Client: The site I want to cover poses an awkward problem: a greasy, aromatic patch, F47 and W50, sits on a helix among acids, with D44, D46, D49 and E53 close by and E41 on a neighbouring helix. A binder has to bury the rings without offending the carboxylates. The target is a Halobacterial output domain-containing protein from Haloferacales, possibly just one domain of it. The binder is a nanobody. Nothing here has been checked in the laboratory; structures and outcomes alike are computed predictions.

The target sequence: MQPPVTNQHKIAPPVSATVGVVETVASIKGVRESDLQPLAEAVDTDFLDWLFEGTETTESPYAVVFSYSGYEITVRSDRTLTLRPK
The starting nanobody: QVQLVESGGGLVQPGGSLRLSCAASGFTFSEYDMNWYRQVPGQGLEWVTSIDTDGIAKYADSVKGRFTVSRDNPKSTVSLQMNSLKPEDTGVYYCMAFNVELQTRPHWGQGTQVTVSS

Co-folded model of the target and the binder:
Amino acid sequence: MQPPVTNQHKIAPPVSATVGVVETVASIKGVRESDLQPLAEAVDTDFLDWLFEGTETTESPYAVVFSYSGYEITVRSDRTLTLRPK
Amino acid sequence: QVQLVESGGGLVQPGGSLRLSCAASGFTFSEYDMNWYRQVPGQGLEWVTSIDTDGIAKYADSVKGRFTVSRDNPKSTVSLQMNSLKPEDTGVYYCMAFNVELQTRPHWGQGTQVTVSS
């Protein structure tokens, strides 16, 4: 499956940012989640998960950028996930 | 009053080194994970490195082997040694303190500019 130019996805509640990133990358690459490097090696997963659970924050979303499994990944506090091939 | 103050940024040529420092006050420093993020114009905050309350460090792949984070709990400081700097490392570097158990907003510094240009 070739994602669109932005490679934009939404991570639906109640799925955490950590789970959502791993599931999405595994799906795009056609592999099992267990075949991917642990996400905690590529980003602070506690802060990443806080982005979704900090719904009391302002409407101005945080965006966190990191490299994971061959993608530049952007996770936003509005649950938007963008993947760009490196 | 919670405060994080970054210092040590500047202009440096590719291949050069800088050491950033972040002085913390107004909270129990030893209970917080400490982080460095950087912002490049047109991008969100890119995670650079973290050092947890036990002193265990993690690094983004793009900086691994070149950057070293350390913390000094008695002095309430976190430092970032940046070696072999590249133009891609240019950005505003923010110190950030986070304690997931408190479930509060992260504490952010005001940032220090690092510019790597030939």

How does the starting design meet the site?

Consultant: Numbering runs sequentially along each chain. In the model, binder CDR3 covers the aromatic patch: M96 rests on target F47, F98 on D46, F47 and W50, R105 on W50, and P106 on both rings. Framework residues L45 and W47 pair backbone to backbone with the target strand at A63 and V65. In CDR2, the K58 side chain hydrogen-bonds to the backbone of A40. In CDR1, binder D33 lies near target D44 and D46, like charge facing like. This design is the first reference.

Client: Take the mutant with M96I and F98R. M96 touches F47; F98 covers D46, F47 and W50. Is predicted binding to the target diminished in the M96I, F98R variant?

Consultant: Yes, diminished, and by a large margin in the prediction. The reference stays. The model gives no reliable placement for I96 or R98, so new contacts can't be read. Arginine could in principle attract D46, but it lacks phenylalanine's greasy ring, which may matter more beside F47 and W50. The two substitutions aren't separated.

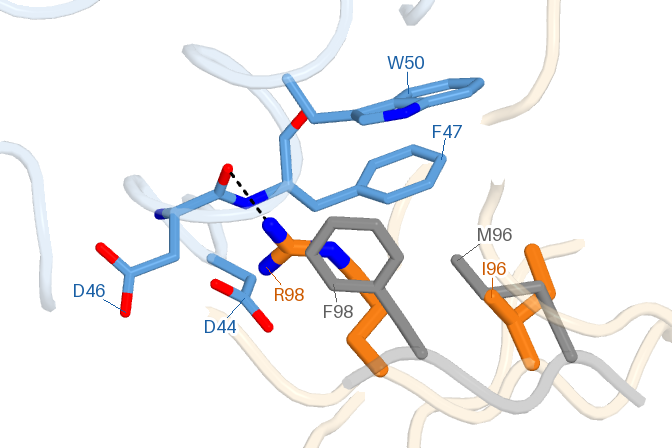
Close-up of F98R and M96I near target D44, D46, F47 and W50, with the old side chains gray, the new ones orange and the target's residues blue. Throughout, dashed lines are the polar contacts of just the one model drawn; the text counts only contacts that most of the models share.

Client: Next, Y59K with F98M. Y59 only grazes E41, while F98 has the contacts just described. Quick question: do Y59K and F98M make the binder bind the target better, as predicted?

Consultant: No, predicted binding stays about the same, and the reference is kept. M98 still rests on D46, F47 and W50, and K59 still only grazes E41. W47 picks up D44, while E46 loses its contact with V65. Methionine is also large and greasy, which probably lets it stand in for phenylalanine here.

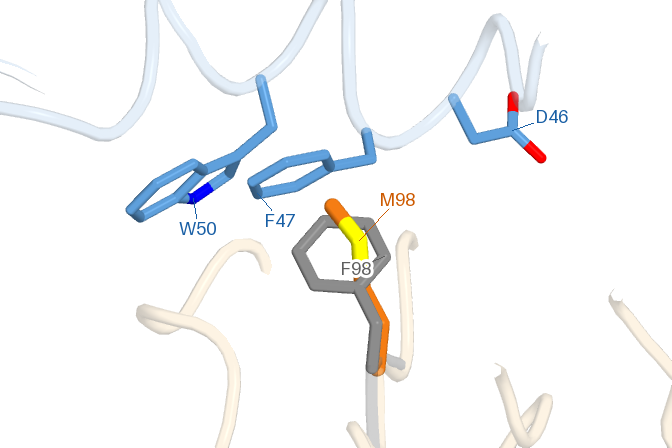
Close-up of F98M with target D46, F47 and W50.

Client: Now F98Y with R105K. F98 sits over D46, F47 and W50, and R105 lies against W50. Tell me if F98Y and R105K compromise predicted binding.

Consultant: Yes, the prediction is that binding is badly compromised, so the reference doesn't change. Neither new side chain is placed with confidence. R105K keeps the positive charge. F98Y keeps the ring but adds a polar hydroxyl, which may be unwelcome against F47 and W50. That is only an inference, as the pair was tried together.

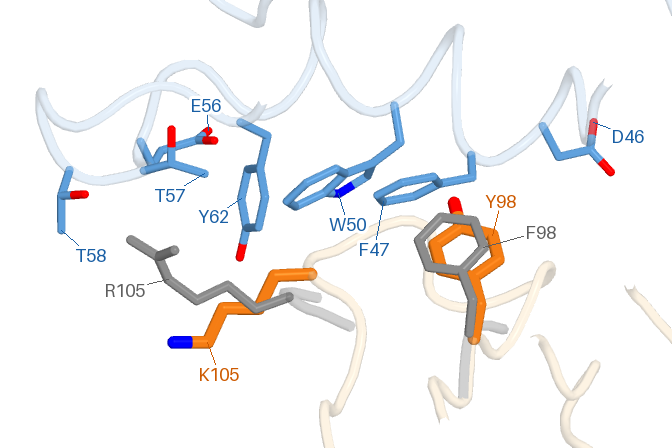
Close-up of F98Y and R105K, laid onto the earlier design's pose, with target D46, F47, W50, E56, T57, T58 and Y62.

Client: M96L with R105H, then. M96 touches F47 and R105 touches W50. With M96L and R105H, is binding to the target predicted to be tightened or loosened?

Consultant: Loosened, by the look of the prediction: plainly worse, though not among the large losses. The reference stands. The modelled pose is too uncertain to show what L96 or H105 touches. Leucine is as greasy as methionine, and histidine is smaller than arginine, but the contacts don't say which change matters.

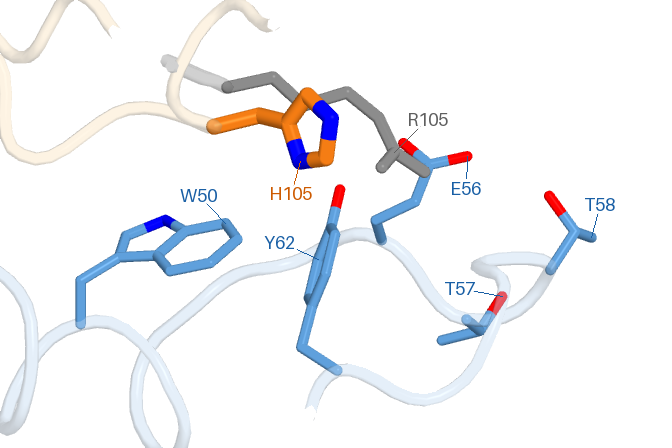
Close-up of R105H with target W50, E56, T57, T58 and Y62.

Client: The following mutant carries T104D and R105G. T104 makes only slight contact with W50; R105 lies against the same ring. Could you describe how the T104D, R105G variant is predicted to fare against the target compared with the reference?

Consultant: It is predicted to fare far worse, and the reference is retained. No dependable contacts emerge for D104 or G105. Together the substitutions remove a positive charge and add a negative one near an acidic surface, which is a likely handicap. Their separate shares are unknown.

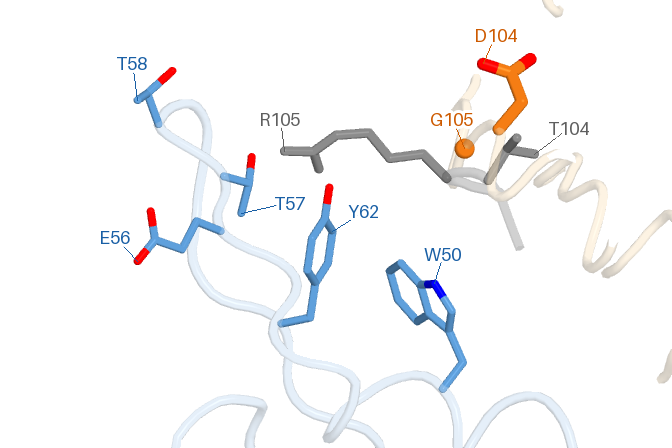
Close-up of R105G and T104D with target W50, E56, T57, T58 and Y62.

Client: What about N35Y with T104H? N35 just reaches D44, and T104 just reaches W50. Is predicted binding diminished in the N35Y, T104H variant?

Consultant: Yes, heavily diminished in the prediction; the reference carries on unaltered. The model can't settle where Y35 and H104 go. Tyrosine is much bulkier than asparagine, so crowding at position 35 is a reasonable suspicion, but T104H came along with it and could share the blame.

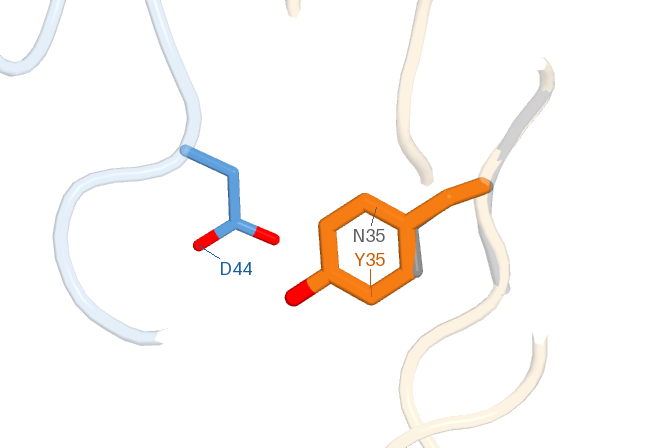
Close-up of N35Y, laid onto the earlier design's pose, with target D44.

Client: Consider F98D with R105P. F98 covers D46, F47 and W50; R105 covers part of W50. Do F98D and R105P make the binder bind the target better in the predictions?

Consultant: No, it is predicted to bind far worse, so both substitutions are dropped. The pose is unreliable and shows no trustworthy contacts for either residue. Aspartate at 98 would put a negative charge where the old ring met D46 and two aromatic residues, a probable mismatch. R105P also removes a positive charge, so the loss can't be assigned to one change.

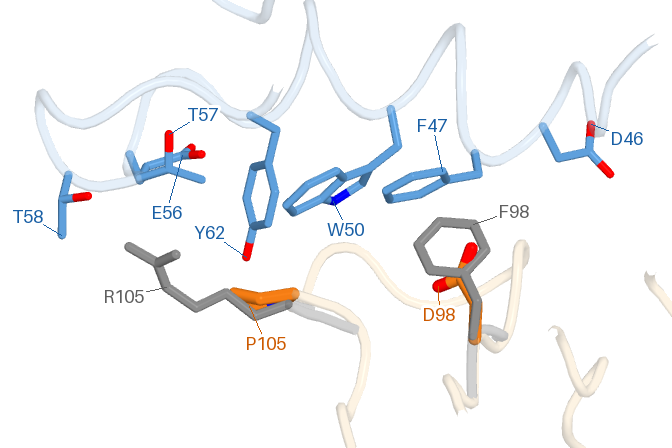
Close-up of F98D and R105P, laid onto the earlier design's pose, with target D46, F47, W50, E56, T57, T58 and Y62.

Client: The same F98D, now with R105S instead. The old contacts are again D46, F47 and W50 for F98, and W50 for R105. Tell me if F98D and R105S compromise predicted binding.

Consultant: Yes, binding is strongly compromised in the prediction, and the reference holds. Again D98 and S105 have no well-defined contacts. Swapping the partner from proline to serine brings no rescue, which fits the idea that an acid at 98 suits this patch badly. Still, R105 is lost both times, so that isn't proof.

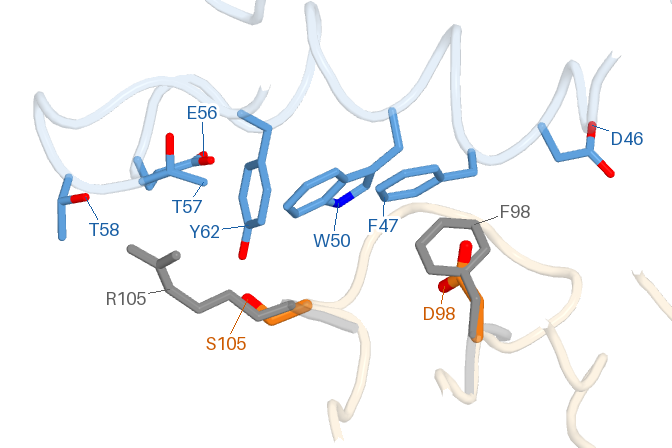
Close-up of R105S and F98D, laid onto the earlier design's pose, with target D46, F47, W50, E56, T57, T58 and Y62.

Client: Moving to CDR2: K58E, paired with Q103L in CDR3. The K58 side chain hydrogen-bonds to the A40 backbone; Q103 has no lasting contact with the target. With K58E and Q103L, is binding predicted to be tightened or loosened?

Consultant: Loosened, and by a lot, according to the prediction. The reference remains. Where E58 and L103 end up is unclear. K58E turns a positive charge negative on a surface already rich in acids, so repulsion is a fair guess, with Q103L an unseparated companion.

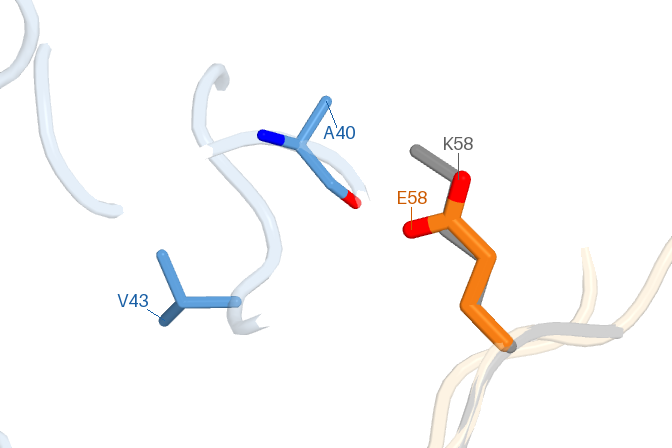
Close-up of K58E, laid onto the earlier design's pose, with target A40 and V43.

Client: Back to the patch with F98K and T104S. F98 spans D46, F47 and W50, and T104 brushes W50. How is the F98K, T104S variant expected to fare compared with the reference?

Consultant: Much worse, by prediction, and neither substitution is kept. K98 and S104 can't be placed securely. As with arginine, lysine's charge might suit D46 but offers no ring to F47 and W50, and the charge apparently doesn't make up for that. T104S is a small change, though not one shown to be harmless.

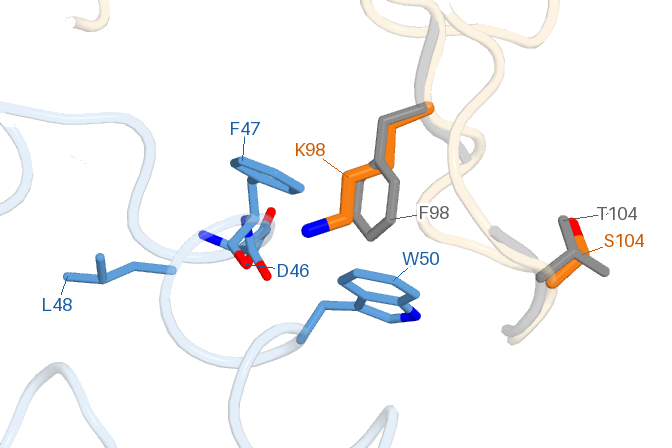
Close-up of F98K and T104S, laid onto the earlier design's pose, with target D46, F47, L48 and W50.

Client: K58E returns, this time with Q103V. K58 holds the A40 backbone; Q103 touches nothing steadily. Is predicted binding to the target diminished in the K58E, Q103V variant?

Consultant: Yes, greatly diminished in the prediction, leaving the reference in place. No firm contacts can be assigned to E58 or V103. The charge reversal at 58 is shared with the earlier K58E mutant and remains the simplest suspect. However, both carried a greasy residue at 103, so that position isn't cleared.

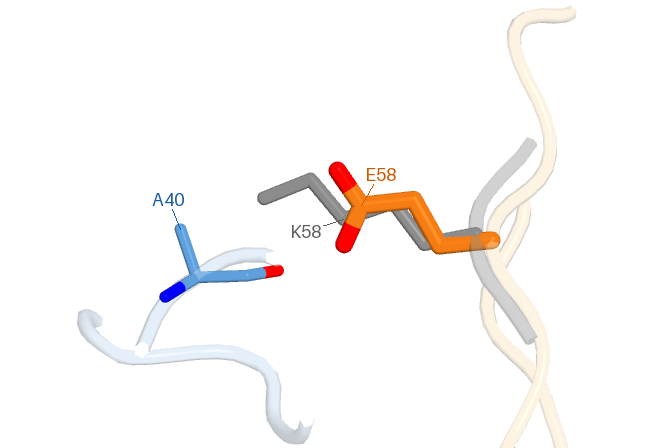
Close-up of K58E with target A40.

Client: N35Y also comes back, with K58Y. N35 just reaches D44, and K58 hydrogen-bonds to the A40 backbone. Do N35Y and K58Y make the binder bind better, on prediction?

Consultant: No, much worse is the forecast, and the reference is unchanged. The model is unsure of both tyrosines. Excess bulk at 35 would fit both N35Y mutants, but here K58 is lost as well, so the evidence is suggestive only.

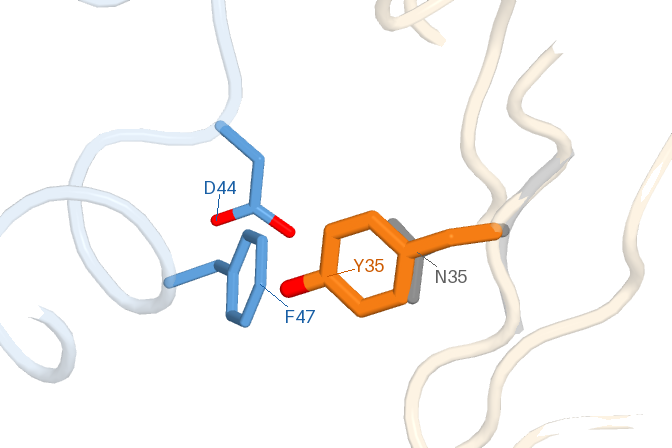
Close-up of N35Y, laid onto the earlier design's pose, with target D44 and F47.

Client: F98G with R105H: F98 rests on D46, F47 and W50, R105 on W50. Tell me if F98G and R105H compromise predicted binding.

Consultant: Yes, severely, by the model's reckoning; the reference survives. Neither G98 nor H105 has a position worth interpreting. Glycine has no side chain to cover F47 and W50, which probably hurts, although R105H was also present in an earlier losing pair.

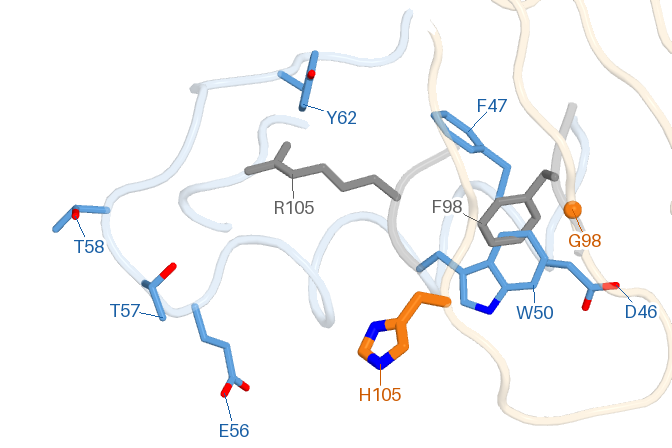
Close-up of F98G and R105H with target D46, F47, W50, E56, T57, T58 and Y62.

Client: Y59W with F98L. Y59 skims E41; F98 has its usual three neighbours, D46, F47 and W50. With Y59W and F98L, does predicted binding tighten or loosen?

Consultant: It loosens considerably, as predicted, so the reference is carried on as it was. Contacts for W59 and L98 can't be trusted. This one is hard to explain: leucine is greasy, and methionine at 98 is tolerated. Either leucine's shape or the larger W59 could be at fault.

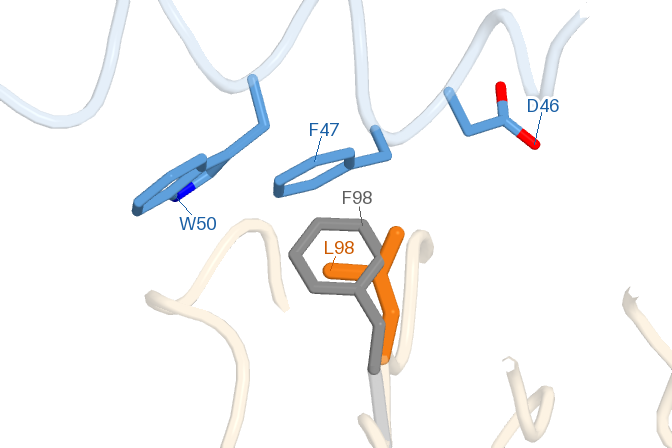
Close-up of F98L with target D46, F47 and W50.

Client: Now D33K with R105K. D33 lies near the like-charged D44 and D46; R105 rests on W50. How is the D33K, R105K variant predicted to fare against the reference?

Consultant: Far better, in the prediction, and it becomes the new reference with both substitutions. K33 forms salt bridges with D44 and D46, and K105 still rests on W50; E46 loses V65. Replacing repulsion with attraction at 33 is the likely reason, though R105K isn't tested alone.

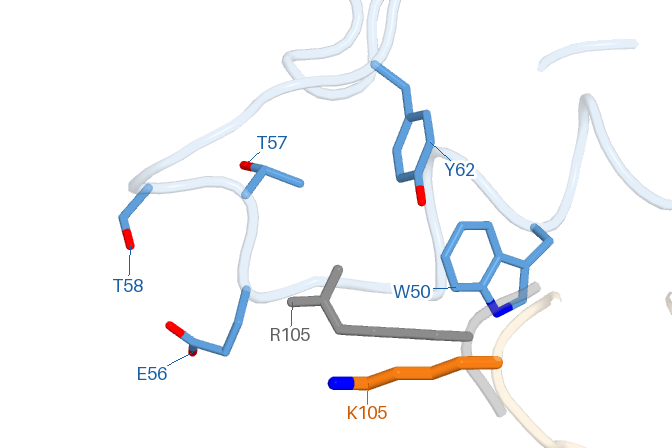
Close-up of R105K with target W50, E56, T57, T58 and Y62.

Client: From that new reference, V100Y with K105I. V100 touches D46, and K105 touches W50. Is predicted binding diminished in the V100Y, K105I variant?

Consultant: No, it is predicted to be essentially undiminished, but not improved, so the reference keeps V100 and K105. Y100 reaches W50 as well as D46, while I105 only skims W50 and W47 loses its backbone pairing with V65. Gains from the larger aromatic residue may be offset by those losses.

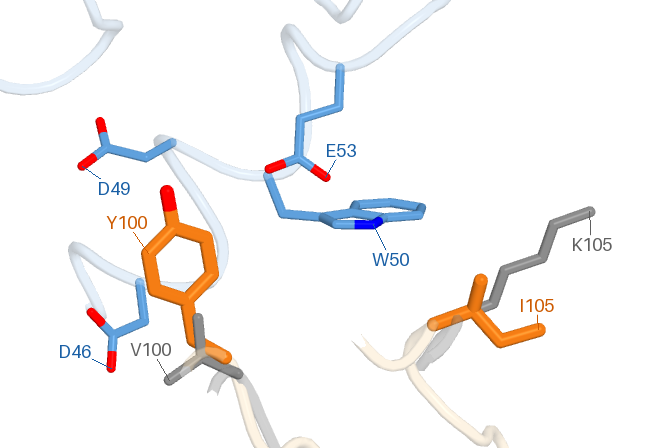
Close-up of V100Y and K105I with target D46, D49, W50 and E53.

Client: V100Y again, now with K58V and K105 left alone. V100 touches D46; in this reference K58 merely grazes A40. Do K58V and V100Y make the binder bind better, as predicted?

Consultant: Yes, predicted binding goes up plainly, and both substitutions join the reference. Y100 lies against D46, D49 and W50 and hydrogen-bonds to E53. V58 still only grazes A40, and E46 regains V65. Tyrosine brings both a ring and a polar hydroxyl, which suits a mix of tryptophan and acids; K58V's share is unresolved.

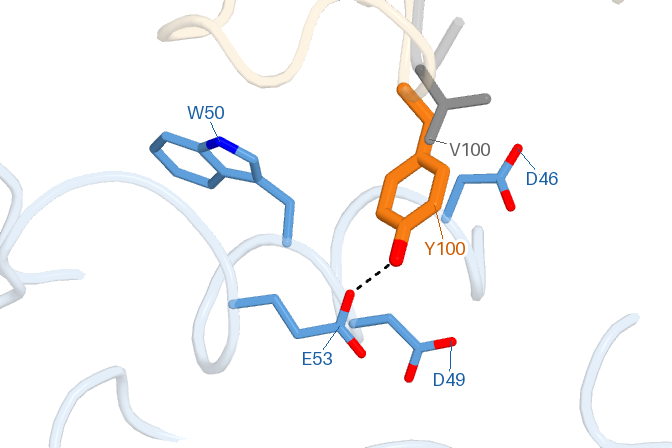
Close-up of V100Y with target D46, D49, W50 and E53.

Client: And S50L with Y59L, both in CDR2? S50 comes only marginally near D44, and Y59 near E41. Tell me if S50L and Y59L compromise predicted binding.

Consultant: They don't; the prediction is plainly stronger binding, and both are adopted. L50 now lies against D44, while L59 stays marginal to E41. K33 also rests on D44, and N35 hydrogen-bonds to it. Leucine's extra size may help fill space there, but the credit can't be divided.

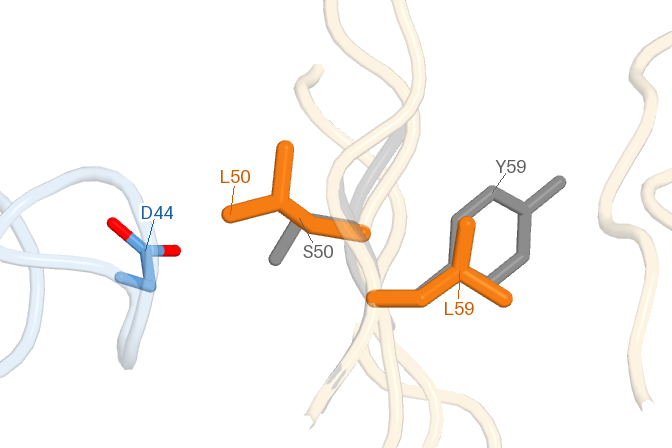
Close-up of S50L and Y59L with target D44.

Client: So which design ends up best overall?

Consultant: This last one, with D33K, S50L, K58V, Y59L, V100Y and R105K. It is predicted to be far better than the starting design.

The final nanobody: QVQLVESGGGLVQPGGSLRLSCAASGFTFSEYKMNWYRQVPGQGLEWVTLIDTDGIAVLADSVKGRFTVSRDNPKSTVSLQMNSLKPEDTGVYYCMAFNYELQTKPHWGQGTQVTVSS

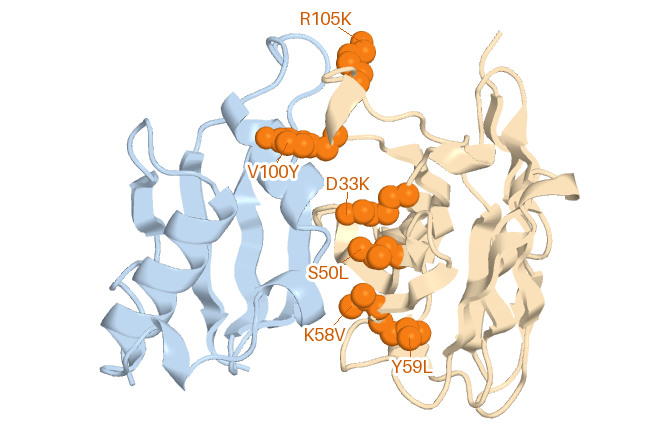
The whole final complex, target pale blue and binder pale orange, with the side chains that differ from the start as orange spheres.

Client: What, then, does this target want from a binder?

Consultant: The predictions favor a positive charge at 33, facing D44 and D46, where the starting aspartate was poorly matched. At 98 they favor a large greasy side chain over F47 and W50: phenylalanine stays, methionine is tolerated, and every mutant with a charged residue, glycine, tyrosine or leucine there does worse, always with a partner change. M96 and P106 complete that cover, and M96 is best left alone on present evidence.

At 100, tyrosine suits W50 and E53, at least while K105 is kept. At 105, lysine works; isoleucine is neutral alongside V100Y, and the smaller replacements appear only in losing pairs. Keep N35, which ends up bonded to D44, and avoid tyrosine there. At 58, avoid glutamate; valine is acceptable in the improved design. Leucine at 50 looks useful, though it arrived with Y59L. Finally, preserve the backbone pairing of L45 and W47 with the target strand. The broad lesson is to cover the rings with greasy bulk, answer the acids with positive charge or hydrogen bonds, and add no new acids beside them.